User: The target is a TniQ family protein from Oligoflexus sp., possibly just one domain of it.

Target sequence: MSEGWPLHPTPYDHELLSQWIRRIAKVYGVSYYDFCQRVLGLDRIERLHLDYQPSEKTLDILSKGTRQPIELLRERNVTAQSHLIEKELEKGGSGDPELIWKITKNLAGEGWPLPI

Starting minibinder: GEEEEEENLLDVRVRVEAGDRSLEAVGELPPAVYEEILTALRSQVIRFREVAEPAYRYVAVAAAAMAAGEATVTVRADDREVVFDYADGRFRER

This is the structural model for those sequences.
């Protein structure tokens, strides 16, 4: 896939990679599965683990295609976002409850399948 | 037990209701992961590094109850349902 794809939506705050990729695929009129396989080169297992253990190769393709800094893409996974919730809860009364709700709303998503 | 090619997955739903807001995570999970979700809520200790990654999303949704201050958390697995009330800094199983 060439660098700098012509159309790509900007990711929402705290949006997960899979959520964002689904929106990109929709813009190009292809299925999420076809986009993952044909553009990102992911097999089924890699696709199912995208929101937990995305490879650096996958992140590089996304970063170059969408012109998003790869550093910000590394944080768009369930593990990293859950740890942000934990850290915010540890602040107690100094924490931001609306930030926690925003992150959990994104994590709730539309219930895409998670691997065992 | 010994893992086989066939999976015995539960249809798990974790829903948080707080006033006029609600969140729900839905998926198919092995029973062991479902049990980790319940253990996290029953122990009152939300430490994501201590649960399996497939449980993170569901525990995170349940943790939204803590952010709301008062909430109901419903954990459903197939036809079984466990309900927790979160108030005064604690989850209390109904």
């Amino acid at each position: 896939m060439s660098e700098g794809w012509p159309l790509h939506p900007t990711p929402y705050d705290h949006e997960l990679l899979s959520q964002w990729i689904r929106r990109i695929a929709k813009v190009y009129g292809v299925s999420y599965y076809d986009f993952c396989q044909r553009v990102l080169g992911l097999d089924r297992i890699e696709r199912l683990h995208l929101d937990y253990q995305p490879s650096e190769k996958t992140l590089d393709i996304l970063s170059k295609g969408t012109r998003q800094p790869i550093e910000l893409l590394r944080e768009r996974n369930v593990t990293a976002q859950s740890h942000l919730i934990e850290k915010e809860l540890e602040k107690g009364g100094s924490g931001d409850p609306e930030l926690i709700w925003k992150i959990t709303k994104n994590l709730a998503g539309e219930g895409w399948p998670l691997p065992i | 037990g010994e893992e086989e090619e066939e999976e015995n997955l539960l249809d798990v739903r974790v829903r948080v209701e707080a006033g006029d807001r609600s969140l729900e995570a839905v998926g198919e999970l092995p029973p062991a992961v479902y049990e980790e979700i319940l253990t996290a809520l029953r122990s009152q200790v939300i430490r994501f590094r201590e649960v399996a990654e497939p449980a993170y999303r569901y525990v995170a949704v349940a943790a939204a109850a803590m952010a709301a201050g008062e909430a109901t958390v419903t954990v459903r697995a197939d036809d079984r349902e466990v309900v927790f009330d979160y108030a005064d800094g604690r989850f209390r199983e109904r």

All structures and binding outcomes here are computed predictions, and none has been tested by experiment.

Is the binder predicted to be weaker or stronger with R21K+E53D?

Expert: Weaker, so the starting design remains the running best. On the binder's second strand, K21 keeps arginine's salt bridge to target E98 and its packing on W101. In the second helix, however, the shorter D53 loses glutamate's contact with target Y52 and hydrogen bond to T79, and binder R49 leaves target H83. Lost reach at 53 may be the cost, though the edits aren't separated.

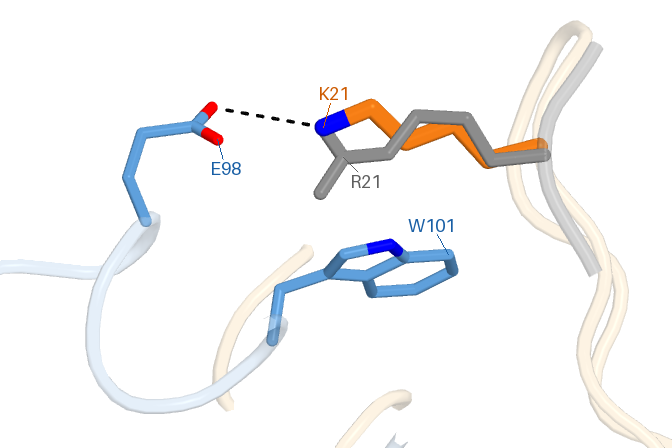
Close-up of R21K with target E98 and W101, showing the old side chain in gray, the new one in orange and target residues in blue. Dashes in these pictures mark polar contacts in a single prediction; a bond that most other predictions lack is treated as absent in the text.

User: Could R21I+R49T give the binder a tighter hold?

Expert: No, the predicted hold is far looser, and both edits are dropped. R21 pairs with target E98, while the loop residue R49 pairs with target E86 and rests on H83. Neither replacement is charged, so losing both salt bridges is a plausible cause, but the modelled pose is too uncertain to show new contacts.

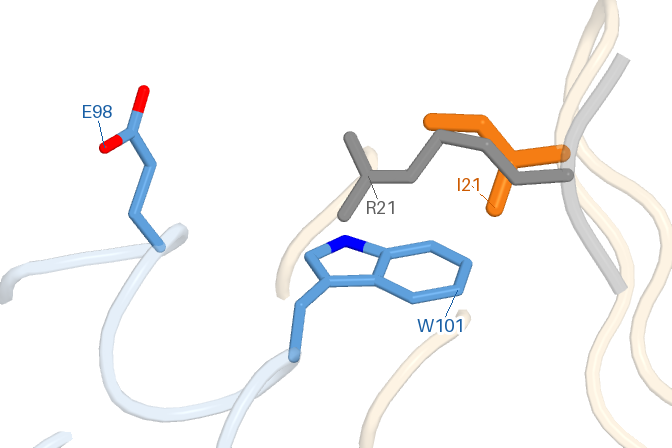
Close-up of R21I with target E98 and W101.

User: Is R57L+A63T harmful or helpful to the complex?

Expert: Harmful, in the prediction. Both sit in the second helix. R57 hydrogen-bonds to the backbone of target L107 and A108, which leucine's side chain cannot do; L57 lies against L107 and W112 instead. T63 leans more firmly on target L89 than alanine does, but binder F48 loses its backbone bond to target E86, and binder Y56 leaves target S82. The running best stands.

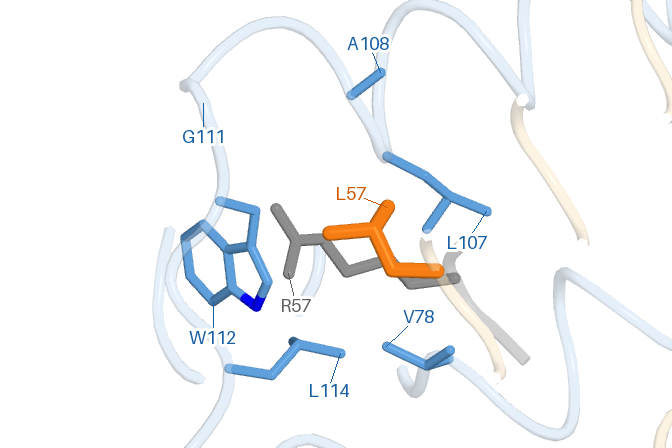
Close-up of R57L with target V78, L107, A108, W112 and L114.

User: Weaker or stronger with A67L?

Expert: Much weaker, as modelled, so alanine stays. A67, in the second helix, fits against target P97 and I100. With leucine no reliable pose emerges, which suggests too little room for the larger side chain.

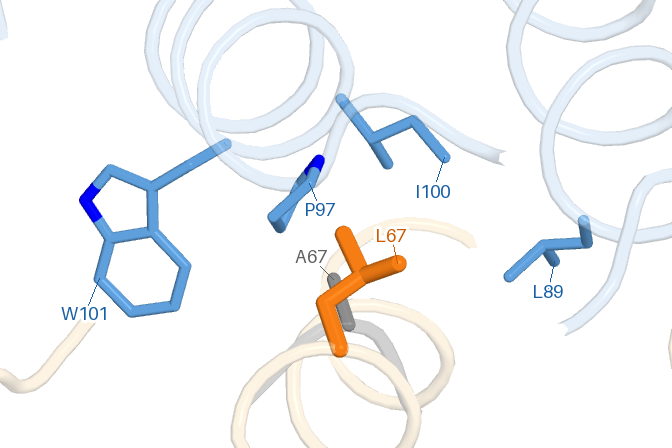
Close-up of A67L with target L89, P97, I100 and W101.

User: Might P54R+Y56Q tighten the hold?

Expert: Yes, the predicted hold is far tighter, and this becomes the running best. In the second helix, Q56 trades tyrosine's packing on target V78, T79 and S82 for a hydrogen bond to T79, while binder E53 gives up its own bond to that threonine. P54 grazes target Y52, P115 and I116, and R54 grazes only Y52. Binder E24 also gains a backbone hydrogen bond to target E110. Glutamine may suit the threonine's hydroxyl, and removing proline may relax the helix, but neither edit can be credited alone.

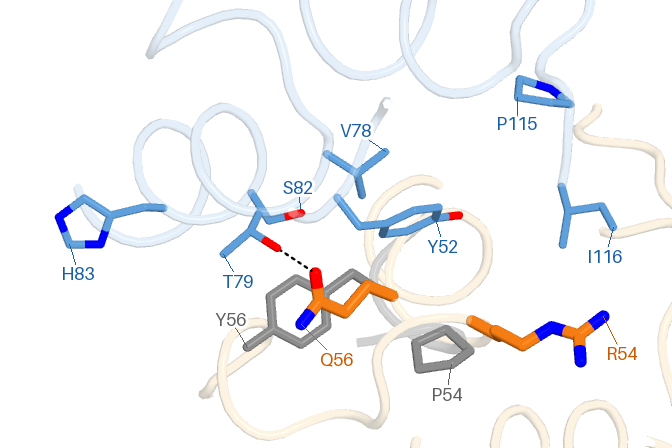
Close-up of Y56Q and P54R with target Y52, V78, T79, S82, P115 and I116.

User: Does A25L+A68R harm or help the complex?

Expert: It is predicted to harm it, so neither edit is kept. A25, on the second strand, only brushes target A108, and A68, in the second helix, only brushes target W101. The larger replacements press on those same residues, but binder R57 loses its bond to the A108 backbone and binder R49 leaves target H83. The added bulk may push the binder out of position.

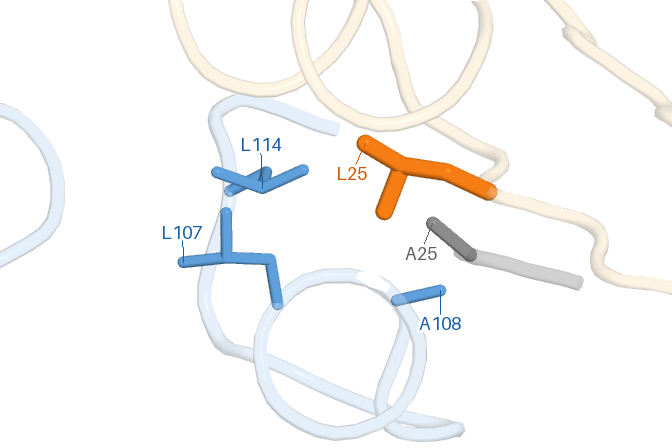
Close-up of A25L with target L107, A108 and L114.

User: Is binding weaker or stronger with E24Y?

Expert: Predicted binding is weaker, and E24 stays. This second-strand residue has a backbone hydrogen bond to target E110, whereas tyrosine merely skims A108 and E110. Since the bond involves backbone, the ring may disturb it indirectly, by shifting the strand.

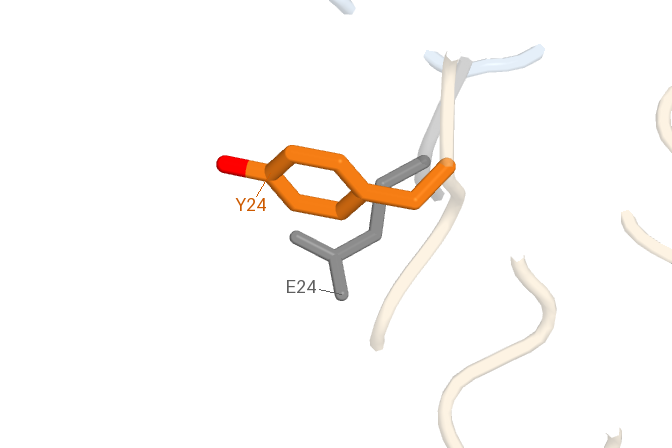
Close-up of E24Y, with no target residue near enough to be drawn.

User: Could F48P+E53V give a tighter hold?

Expert: No, the modelled hold stays similar, and the running best is unchanged. In the loop, P48 keeps phenylalanine's contacts with target S82 and E86 but loses I85, while binder R49 gains packing and a backbone hydrogen bond with E86. V53 rests on target Y52 as glutamate does. The loop's gains may offset its loss.

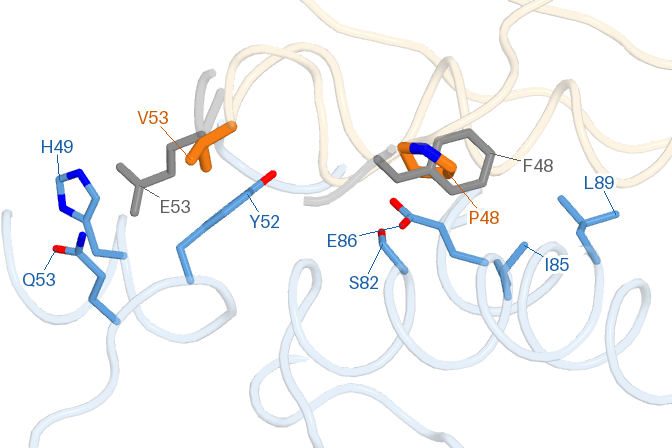
Close-up of F48P and E53V with target Y52, Q53, S82, I85 and E86.

User: Is R21N+I46K harmful or helpful?

Expert: Harmful, by the prediction, so both are set aside. N21 still touches target W101, but the short, neutral side chain loses the salt bridge to E98. Loop position 46 hardly meets target E86 with either residue, and the bond between binder E24 and target E110 disappears. The missing charge pair is a likely contributor, though it isn't isolated.

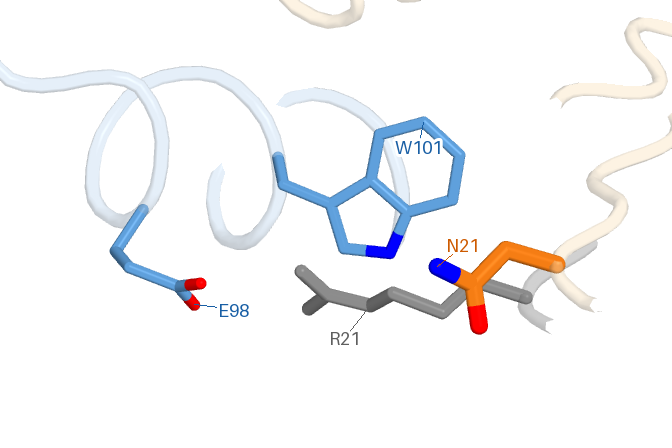
Close-up of R21N with target E98 and W101.

User: Weaker or stronger with R57K?

Expert: Weaker in the model, so arginine stays. R57 bonds to the backbone of target L107 and A108 and lies against L114, while lysine only grazes V78, L107 and E110. Binder A60 and A64 gain backbone bonds to target T104 and W101, but binder V61 leaves target A108. Charge alone seems insufficient: arginine's broad guanidinium group can bridge backbone carbonyls more readily than lysine's single amine.

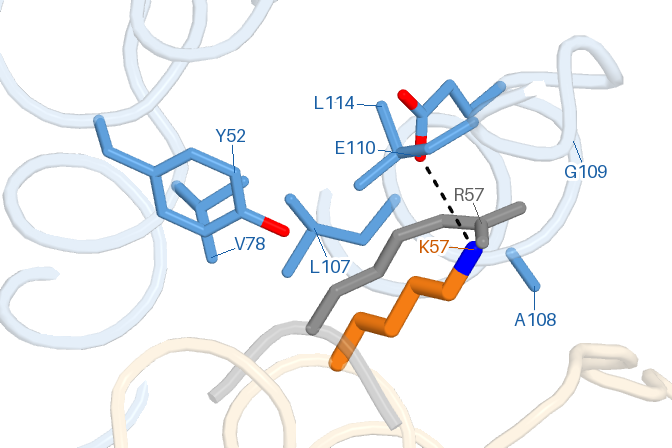
Close-up of R57K with target V78, L107, A108, E110 and L114.

User: Would R47K make the hold tighter?

Expert: No, it is expected to stay about the same, and the edit isn't carried forward. Either side chain at this loop position makes only glancing contact with target E86, which may explain the tolerance. The bond from binder E24 to target E110 is lost at no evident cost, so it seems dispensable.

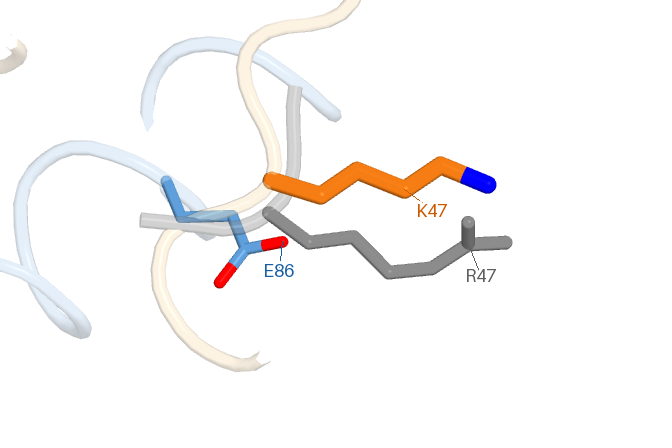
Close-up of R47K with target E86.

User: Is A60I harmful or helpful to the complex?

Expert: Very harmful, as computed, and it is discarded. A60, in the second helix, lightly touches target S82, I85, T104 and L107. Isoleucine presses on T104 and L107, and binder V16 gains contact with target W101, but binder R57 and E24 lose their bonds to target A108 and E110. The branched side chain probably wedges the helix away from its seat.

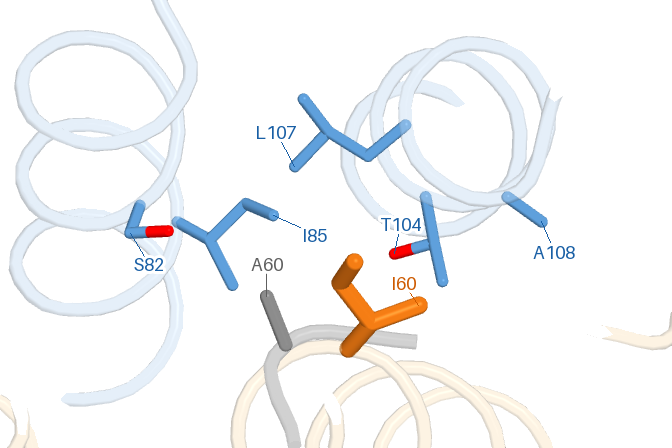
Close-up of A60I with target S82, I85, T104, L107 and A108.

User: Is the binder weaker or stronger with R57F?

Expert: Far weaker, in the prediction, so R57 stays. The ring packs against target L107, A108 and W112 but cannot replace arginine's hydrogen bonds to the backbone, and binder E24 also loses its bond to target E110. As with leucine and lysine, the missing bonds at 57 look like the problem.

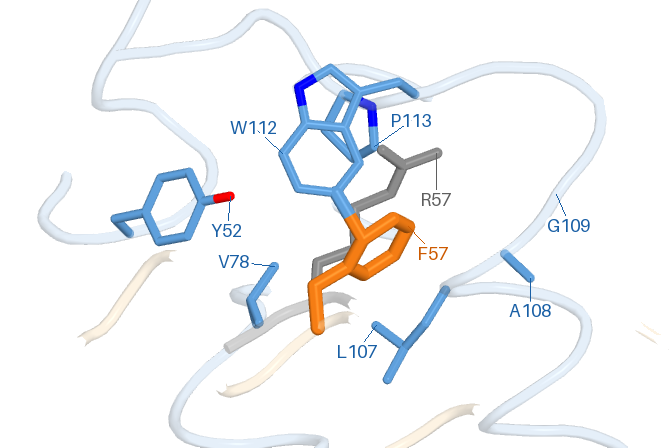
Close-up of R57F with target V78, L107, A108 and W112.

User: Could A25Y tighten the binder's hold?

Expert: No, the predicted hold is much looser, and alanine is kept. Tyrosine makes fuller contact with target A108, but binder V61 loses its own contact there. Together with the step containing A25L, this suggests that a large residue at 25 crowds the helix's approach to A108.

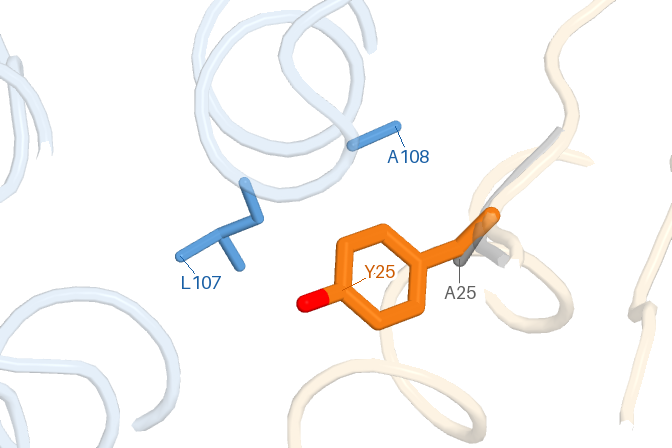
Close-up of A25Y with target L107 and A108.

User: Does L29V harm or help?

Expert: The model has it harming the complex, so leucine stays. Neither residue at this second-strand position makes lasting contact with the target, so the contacts don't explain the result.

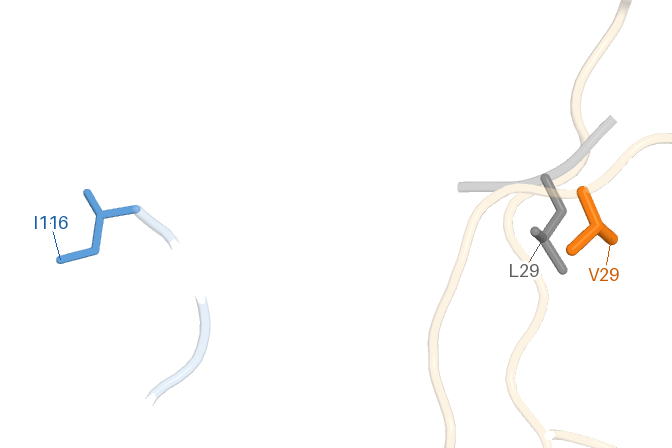
Close-up of L29V with target I116.

User: Weaker or stronger with V26S?

Expert: Stronger, as predicted, making this the running best. Position 26 is also on the second strand, and neither valine nor serine touches the target consistently. Any benefit is presumably indirect, and the contacts don't reveal its source.

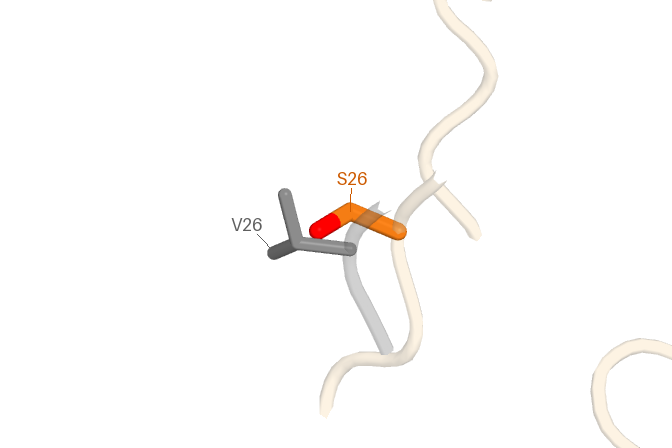
Close-up of V26S, with no target residue near enough to be drawn.

User: Which design is best overall, and what does this target want from a binder?

Expert: The best carries P54R+Y56Q+V26S. It is predicted to bind far better than the start, with a confidently modelled interface.

Final sequence: GEEEEEENLLDVRVRVEAGDRSLEASGELPPAVYEEILTALRSQVIRFREVAERAQRYVAVAAAAMAAGEATVTVRADDREVVFDYADGRFRER

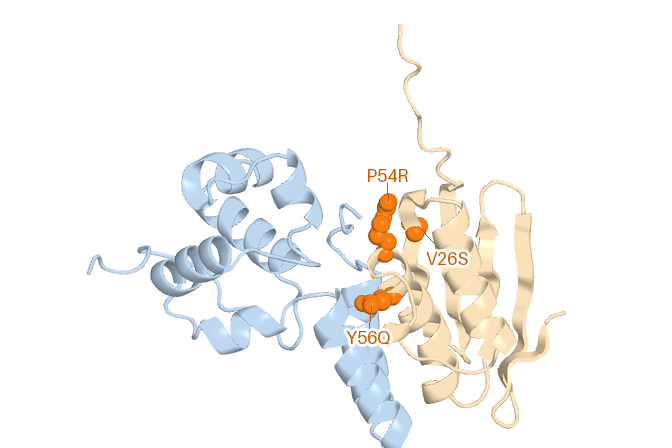
The whole final complex, with the target in pale blue, the binder in pale orange and side chains that differ from the start as orange spheres.

The predictions favor a close, largely nonpolar fit along the target helix running from P97 to A108. Binder V16, A18, L23 and A64 gather around target W101, binder V61 covers target T104 and A108, and binder A67 meets target P97 and I100. Binder F48 and M66 cover the other target helix, from S82 to L89, although proline at 48 is tolerated alongside E53V.

They also favor a few well-placed polar groups. Arginine at binder 57 has the clearest support, and in the final design it bonds to the backbone of target L107 and I116. Binder R21 supplies a positive charge for target E98, and binder R49 rests on target H83. Glutamine at binder 56, favored together with R54, bonds to target T79, while binder E53 reaches target Y52 and Q53. Away from steady contact, serine is preferred to valine at binder 26, and leucine to valine at 29.

The main thing to avoid is bulk at binder 25, 60 and 67, where alanine fares better than every larger residue tried. Tyrosine at 24 and trading R57's hydrogen bonds for hydrophobic contact are disfavored too. On this surface, more packing at one position often comes with lost contacts elsewhere and weaker predicted binding.